Client: Here is the target, the polyisoprenoid-binding protein YceI from Xanthomonadaceae: MRAIANGWWLSIILCLLAMASARAAQIDTVHSRLGFSLQTRWGQRLEGRFPQYEGEIVELGDGRHRVQLRLAAGAVEIEDSERYSRFARGPRFFDAGQFPTIEFISEPYEPSLLQNGGTLGGRVTIRGVTRREVFTIAPTTCERPARDCDVVAQGSVRRENYGITGFGLAIHNRVHFYLNVRVRDGQQA

And here is the starting nanobody: EVQLVESGGGLVQAGGSLRLSCAASGRTFSIATMGWFRQAPGKERTFVARINWSSGSTYYADSVKGRFTISRDNAKNTVYLQMNSLKPEDTAIYYCAALADPGPDFLLEYWGQGTQVTVSS

Backbone model:
């Protein structure tokens, strides 16, 4: 009795997985930065970041791309303030215990957007609430955006639109995001 | 729970001065910051000044820098706002506020009922 069928089935599965992965570029979490700023109602500017996240830029079948980001809400940090960091993770803000992931899924975009700049819409999910938001992509002259230089993106959201409305919060409604994004150069240098 | 009571408001001529007081009572041991806000008719409430309760560090809105001074008396749980060189645009209800941190997981904001300041030209 021969076990020949087991060997080549595993080879087929590995080939299919390899071909699928060639259509996505992983976000480089070492060389990227996902930051935000808040203004308190008390006149402070607070700087925050998401140190733990994952993401990818996916090539679609029609030549357009989509970016997907998943941020660990429970890892959010406010610079120089453990108390504001705890508040941001807590039930009156991100509520990371119940909603551990903040997500962005872009609308399809032409790859030239990263070169020419413009706007990028997508779905943002915070506290289990999904809203369409628009971000601005800065233009660049570098040859390969995200590989040779940072892709610079900015946008703002109203936290009240996501159910972050707690009375007694010392924070203004707008949260300003700023992102410097690189991808891992899996096969390119 | 923290209660805040403002006093010292009133009517004053442009160029004049007023001093506001705000006394805190209740669970005051948790106060981290005290401050002043103001709300002009038909406008949103805006920040004026704050003082860090432990360090005494102060911060001011740009519109009042050099004219207003915030200070504290920790023994009386009282914050003051000295307002000099008053302008008609300083006319507002002035609110005392406290930011309390009673435990590791949250911040709480307390407000006074407000005191009217009217600056006539």
């Amino acid at each position: 009795m021969r076990a020949i069928a087991n060997g080549w089935w595993l080879s087929i599965i590995l080939c299919l997985l390899a071909m699928a992965s060639a259509r996505a570029a992983q976000i480089d979490t070492v060389h990227s930065r996902l930051g935000f700023s808040l203004q308190t109602r008390w006149g402070q500017r607070l700087e925050g970041r998401f140190p733990q996240y994952e993401g990818e830029i996916v090539e679609l079948g029609d030549g357009r791309h989509r970016v997907q980001l998943r941020l660990a809400a429970g890892a959010v940090e406010i610079e120089d303030s453990e108390r504001y960091s705890r508040f941001a993770r807590g039930p009156r803000f991100f509520d990371a215990g119940q909603f551990p992931t903040i997500e962005f899924i872009s609308e399809p975009y032409e790859p030239s957007l990263l070169q020419n700049g413009g706007t990028l819409g997508g779905r943002v999910t915070i506290r289990g609430v999904t809203r369409r938001e628009v971000f601005t992509i800065a233009p660049t002259t570098c040859e390969r955006p995200a590989r040779d230089c940072d892709v610079v993106a900015q946008g703002s959201v109203r936290r009240e639109n996501y159910g972050i409305t707690g009375f007694g919060l010392a924070i203004h409604n707008r949260v300003h995001f700023y992102l410097n994004v690189r991808v891992r150069d899996g096969q390119q240098a | 729970e923290v209660q805040l009571v403002e006093s010292g408001g009133g009517l004053v001529q442009a160029g004049g001065s007023l001093r506001l007081s705000c006394a805190a009572s209740g669970r005051t041991f948790s106060i981290a910051t005290m401050g002043w806000f103001r709300q002009a008719p038909g406008k949103e409430r805006t920040f004026v000044a704050r003082i860090n309760w432990s360090s005494g560090s102060t911060y001011y809105a740009d519109s009042v820098k050099g004219r207003f001074t915030i200070s504290r008396d920790n023994a009386k749980n009282t914050v003051y706002l000295q307002m000099n060189s008053l302008k008609p645009e300083d006319t507002a209800i002035y609110y005392c506020a406290a930011l309390a941190d009673p435990g590791p997981d949250f911040l709480l904001e307390y407000w006074g009922q407000g005191t009217q300041v009217t600056v006539s030209s």

What is the site like?

Consultant: It centres on target Trp42, in a loop, surrounded by binder Thr33, Phe37, Phe47, Arg50, Ala97, Leu99 and Glu109. The binder's CDR3 also reaches helical target residues Arg83 and Tyr84. Numbering is sequential along each chain, with no antibody scheme. Every structure and binding effect here is a computed, presumably reasonable guess rather than a measurement.

Client: What does Gly35Val/Leu99Tyr/Pro104Trp/Leu107Phe do to the binder?

Consultant: It is predicted to impair binding. Leu99 and Leu107 normally rest against target Trp42 and Tyr84. All four replacements are larger, so crowding is plausible, but the variant has no reliable placement to confirm it.

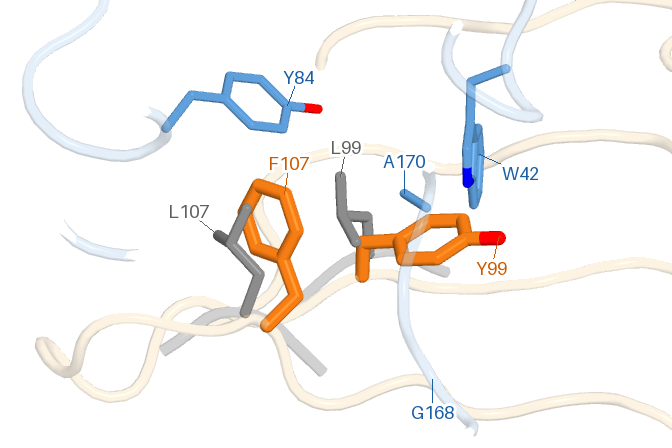
Leu107Phe and Leu99Tyr overlaid on the earlier pose near target Trp42 and Tyr84, with old side chains gray, new ones orange and target residues blue. The close-ups each come from a single predicted structure, whose polar contacts are dashed; the text goes by what most predictions agree on, which may be fewer bonds.

Client: And Leu99Lys/Phe106Leu?

Consultant: Predicted binding is weaker, and the pose is uncertain. Lysine brings charge where leucine meets the target's Trp42 ring, a possible cost, although Phe106, which grazes target Phe87, changes too.

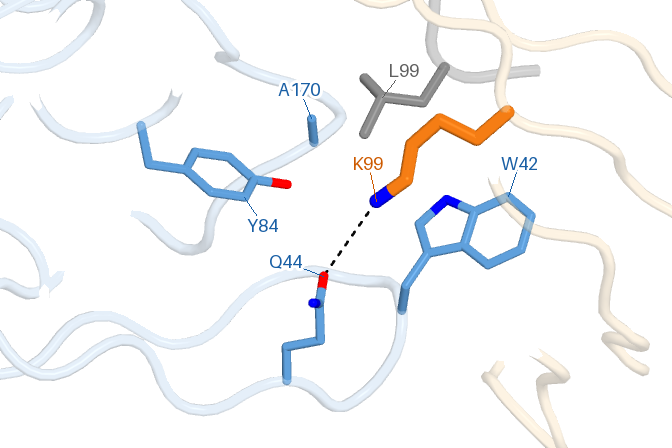
Leu99Lys near target Trp42, Gln44 and Tyr84.

Client: How about Gly35Ala/Asp105Asn/Phe106Val/Leu107Asn?

Consultant: This is predicted to impair binding. Polar asparagine may suit target Tyr84 less than Leu107 does. The other three positions make only light contact, but without a dependable pose I cannot apportion blame.

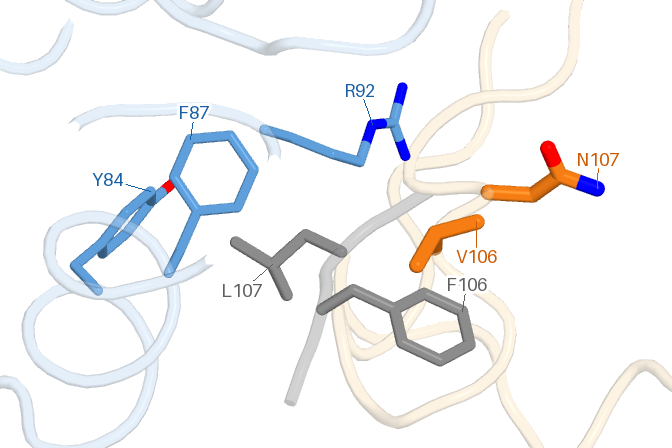
Leu107Asn and Phe106Val overlaid on the earlier pose near target Tyr84, Phe87 and Arg92.

Client: What about Leu99Asp/Asp105Gly?

Consultant: Predicted binding is weaker, with no trustworthy pose. Asp105 only brushes target Arg86 and Phe87, so I suspect the swap of hydrophobic Leu99 for an acid beside target Trp42.

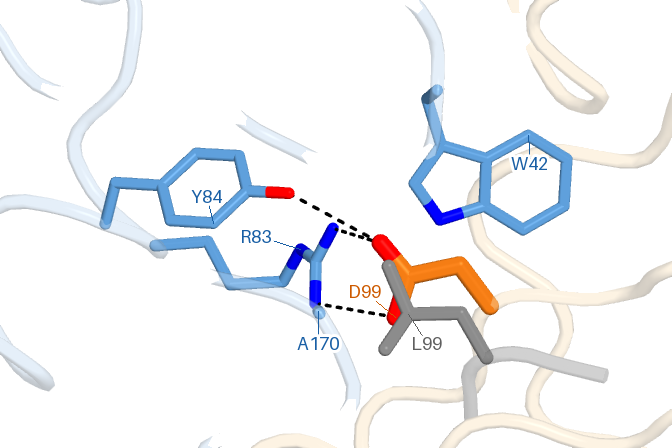
Leu99Asp near target Trp42, Arg83 and Tyr84.

Client: What happens with Gly35Ala/Asp101Glu?

Consultant: The pair is predicted to impair binding, and its placement is unresolved. Asp101 forms a salt bridge with target Arg83, and glutamate keeps the charge but changes the reach. Alternatively, alanine may crowd target Trp42.

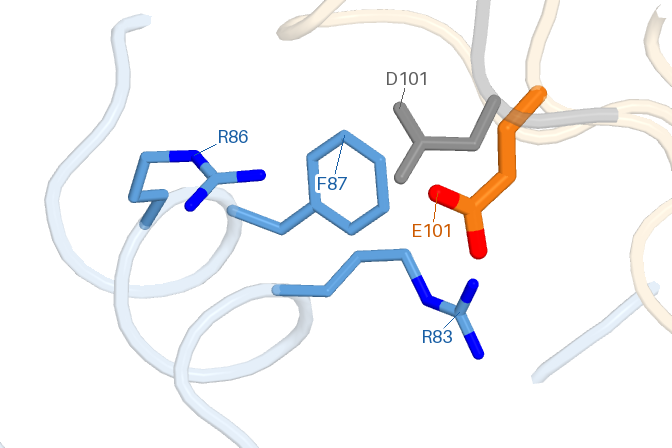
Asp101Glu near target Arg83, Arg86 and Phe87.

Client: And Leu108Thr alone?

Consultant: Predicted binding is stronger, so this becomes the parent sequence. In CDR3, Leu108 skims target Gly168, while threonine makes no lasting contact. Those contacts do not explain the gain; perhaps a smaller, more polar residue suits the loop.

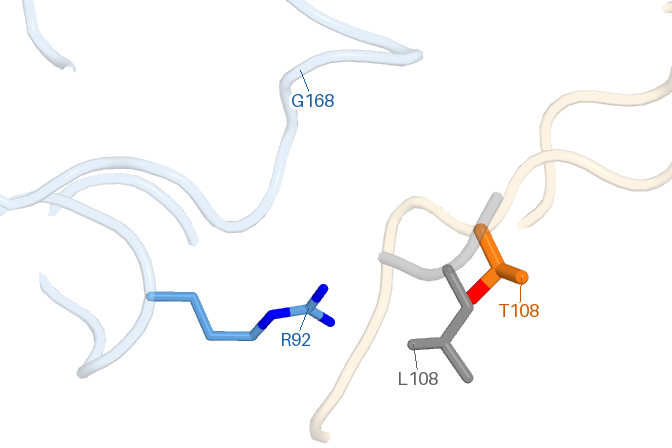
Leu108Thr near target Arg92 and Gly168.

Client: What does Gly35Asn/Arg50Ser/Ala98Gly/Phe106Gly do?

Consultant: Predicted binding is much weaker, and no pose is convincing. Arg50, in CDR2, lies against target Trp42 and Gln44 and hydrogen-bonds to the Trp42 backbone. Serine is probably too short for that. Phe106 also gives up the ring that meets target Phe87, so the cause is not isolated.

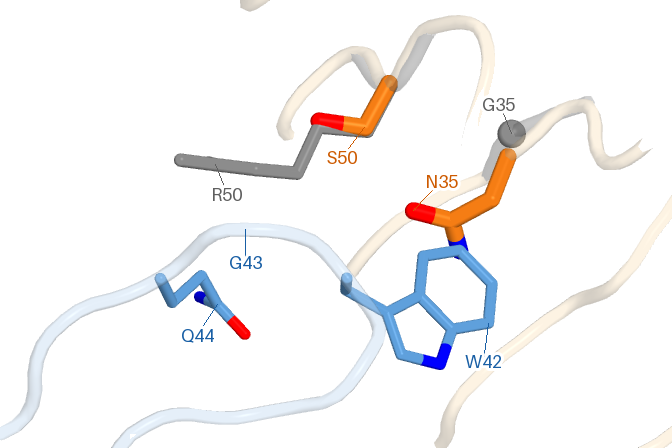
Arg50Ser and Gly35Asn overlaid on the earlier pose near target Trp42, Gly43 and Gln44.

Client: How does Met34Phe/Tyr59Asp fare?

Consultant: It is predicted to impair binding. Aspartate removes the CDR2 ring that covers target Gly43, while phenylalanine adds bulk at a CDR1 position just reaching target Trp42. With the pose in doubt, either could matter.

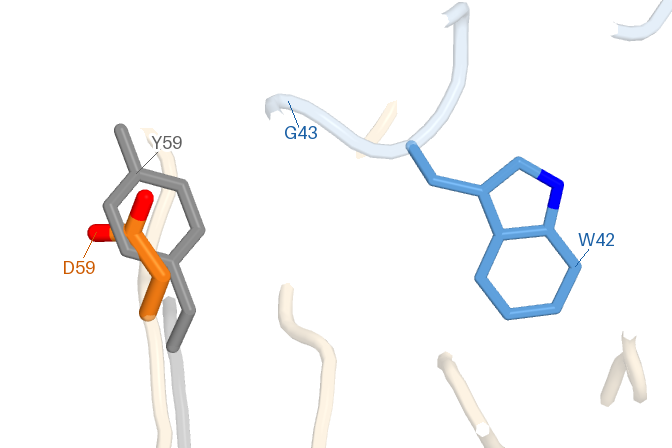
Tyr59Asp near target Trp42 and Gly43.

Client: And Pro102Ser?

Consultant: Predicted binding is essentially unchanged, and the parent sequence stays. Neither residue holds a contact with the target, and this CDR3 position seems not to need proline's rigidity.

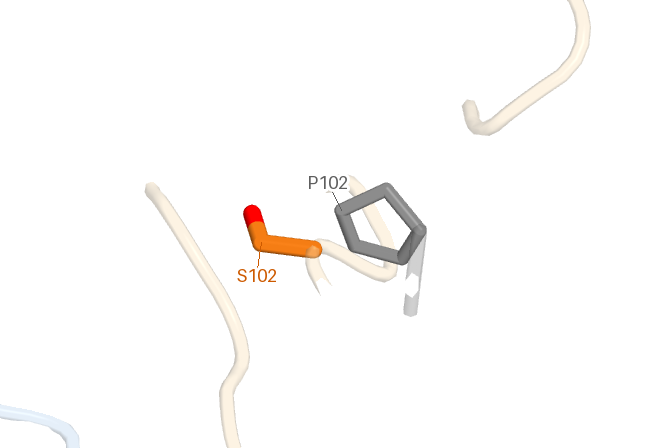
Pro102Ser, with no target residue close enough to draw.

Client: What about Met34Phe/Leu99His/Asp101Glu/Glu109Gly?

Consultant: That is predicted to impair binding severely. In the parent sequence, Glu109 forms a salt bridge with target Arg41, hydrogen-bonds to Trp42 and touches Ala170. Glycine has no side chain for such work. The residues facing target Trp42 and Arg83 change as well, and no firm pose separates the effects.

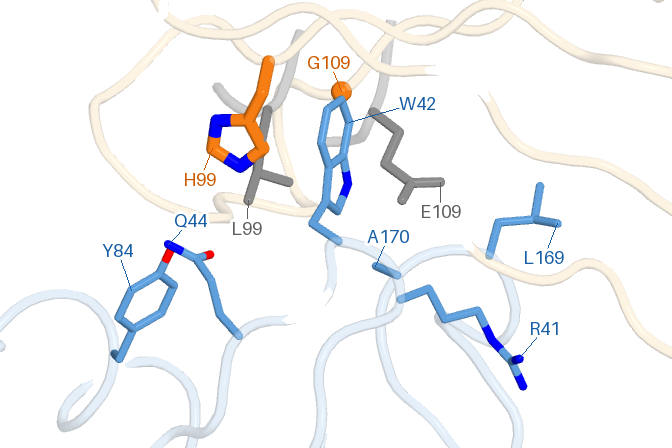
Glu109Gly and Leu99His near target Arg41, Trp42 and Ala170.

Client: What comes of Ala32Val/Pro102Ser/Phe106Gly/Leu107Ile?

Consultant: Predicted binding is much stronger, making this the parent sequence. Val32 gives CDR1 a contact with target Arg83. Ile107 keeps target Tyr84, adds Phe87 and hydrogen-bonds through its backbone to Arg92, which Ser102 grazes. Gly106 only skims the helix, while Asp101 and the Gly103 backbone now engage target Arg86.

The binder loses contacts with target Arg41's charge, Gly43 and Gln44. I infer that dropping the Phe106 ring lets CDR3 settle against the helix, but no edit earns sole credit, and Phe106Gly also appears in an earlier, much weaker variant.

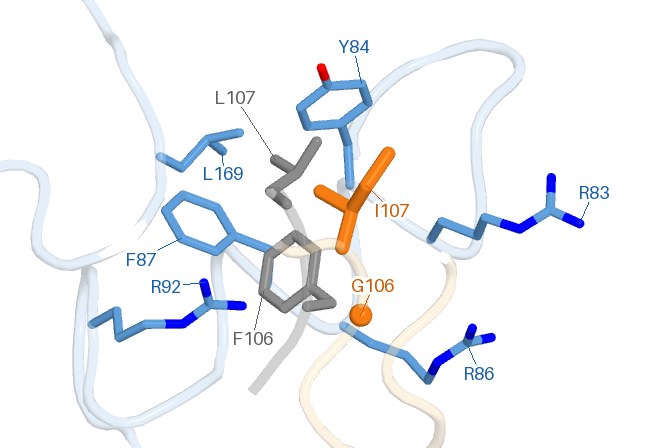
Leu107Ile and Phe106Gly near target Tyr84, Arg86, Phe87 and Arg92.

Client: And Thr33Met/Gly35Asp/Arg50Met/Ala97Ile?

Consultant: Predicted binding is far weaker, with no credible placement. All four positions border target Trp42. Three gain bulk, and Met50 cannot supply arginine's hydrogen bond, so the pocket for that ring is probably disrupted.

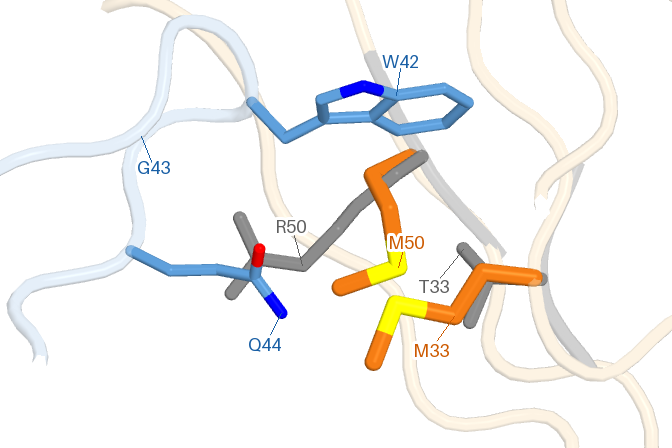
Arg50Met and Thr33Met overlaid on the earlier pose near target Trp42, Gly43 and Gln44.

Client: What does Phe29Ser/Met34Leu do?

Consultant: It is predicted to improve binding, and both edits join the parent sequence. Position 29 has no stable target contact either way, and Leu34 touches target Trp42 as lightly as methionine does. Glu109 gains contact with target Gly168, so the effect may be indirect, through the shape of CDR1.

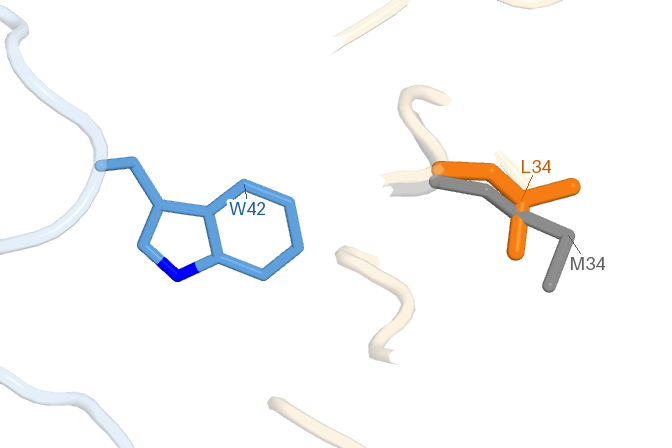
Met34Leu beside target Trp42.

Client: How about Gly106Lys/Ile107Pro?

Consultant: This is predicted to impair binding greatly, leaving the pose undetermined. Ile107 nestles against target Tyr84, Phe87 and Leu169 and makes its backbone bond to Arg92. Proline constrains that backbone and lacks an amide hydrogen, while lysine puts positive charge among target arginines. Either may be costly.

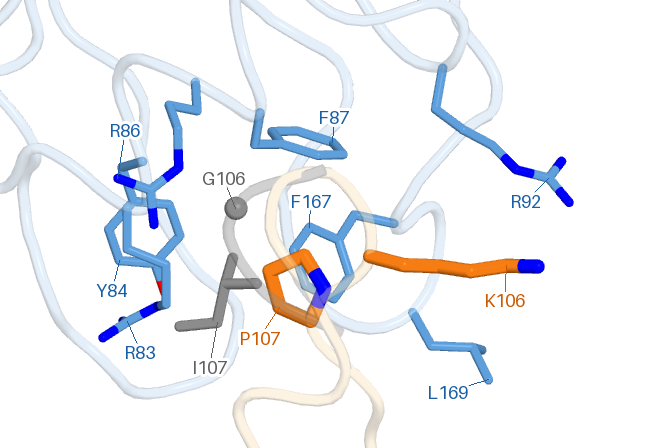
Ile107Pro and Gly106Lys near target Tyr84, Phe87, Arg92 and Leu169.

Client: And Gly106Asp?

Consultant: Predicted binding is much weaker. Aspartate gains a salt bridge with target Arg92, and Ile107 picks up Arg83. But Asp101 and Gly103 lose their links to target Arg86, and Asp105 loses its backbone bond to Arg92. Glycine's small size or flexibility apparently supports a network worth more than the new charge pair.

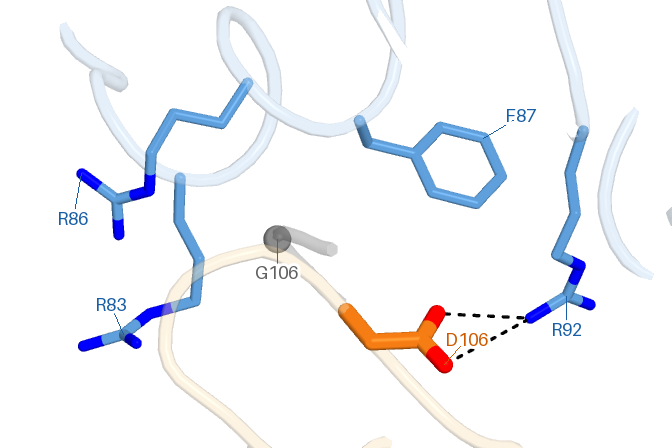
Gly106Asp near target Arg83, Arg86, Phe87 and Arg92.

Client: What about Asp101Leu/Pro104Phe/Asp105Ser/Gly106Asp?

Consultant: The set is predicted to impair binding sharply. Leu101 still touches target Arg83 but cannot form salt bridges with it or Arg86. Phe104 leans on Arg86 and Asp106 pairs with Arg92, yet the backbone bonds from binder positions 103, 105 and 107 disappear, as does Ile107's contact with target Phe87. Gly106Asp is very costly alone, so the others' share is unclear.

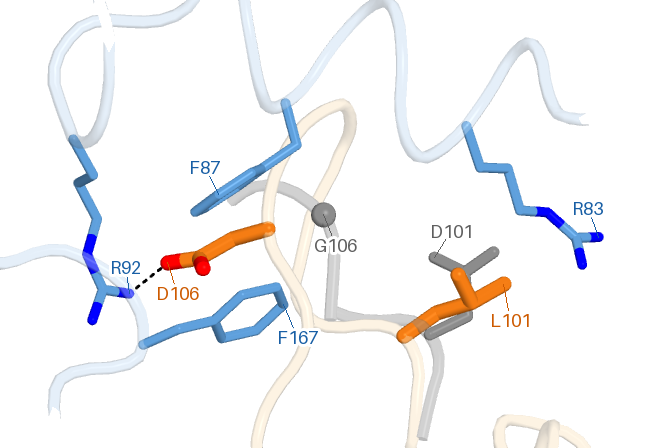
Gly106Asp and Asp101Leu near target Arg83, Phe87 and Arg92, with the old binder overlaid on the new pose.

Client: What does Asp105Tyr/Glu109Phe do?

Consultant: Predicted binding is far weaker. Tyr105 trades the backbone bond to target Arg92 for contact with Pro91. Phe109 touches target Trp42, Phe167 and Ala170 but loses glutamate's hydrogen bonds to Trp42 and the backbone of Gly168 and Ala170. Binder Trp111 replaces Ile107 against target Leu169. The added nonpolar contact seems a poor substitute for those bonds.

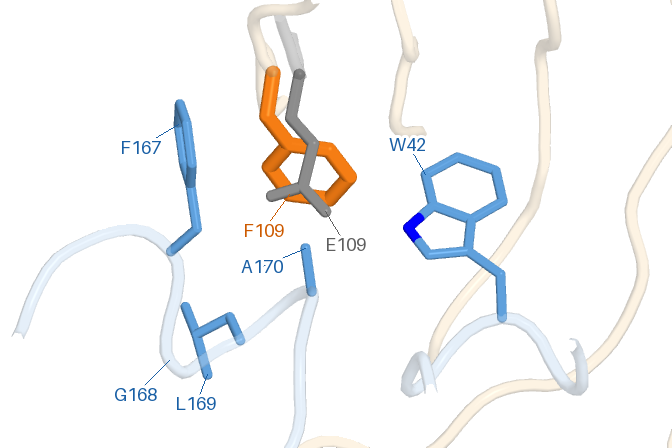
Glu109Phe near target Trp42, Phe167, Gly168 and Ala170.

Client: Which design comes out best overall?

Consultant: The one carrying Phe29Ser/Ala32Val/Met34Leu/Pro102Ser/Phe106Gly/Leu107Ile/Leu108Thr. Its predicted binding is much stronger than the starting nanobody's, with moderate confidence in the interface.

Its sequence is: EVQLVESGGGLVQAGGSLRLSCAASGRTSSIVTLGWFRQAPGKERTFVARINWSSGSTYYADSVKGRFTISRDNAKNTVYLQMNSLKPEDTAIYYCAALADSGPDGITEYWGQGTQVTVSS

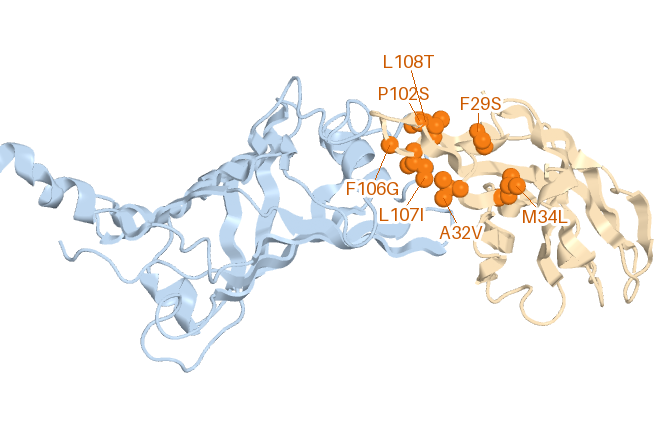
The whole final complex, with the target pale blue, the binder pale orange and side chains that differ from the start as orange spheres.

Client: So what does this target want from a binder?

Consultant: The predictions favor a close-fitting pocket for target Trp42: compact Thr33, Gly35 and Ala97, aromatic Phe37 and Phe47, hydrophobic Leu99, and Arg50 bonding to the target backbone. Glu109 supplies polar links to Trp42 and the target loop from Gly168 to Ala170.

Along the helix, they favor Val32 against target Arg83, acidic Asp101 for Arg83 and Arg86, and branched, hydrophobic Ile107 against Tyr84, Phe87 and nearby Leu169. Glycine at 106 appears to let the CDR3 backbone reach target Arg86 and Arg92, and threonine is preferred to leucine at 108.

They argue against extra bulk or new charge around Trp42, proline at 107 and losing the acids at 101 and 109, though that evidence comes from combined edits. The clearest warning is aspartate at 106, where a new salt bridge comes at the expense of the surrounding bonds.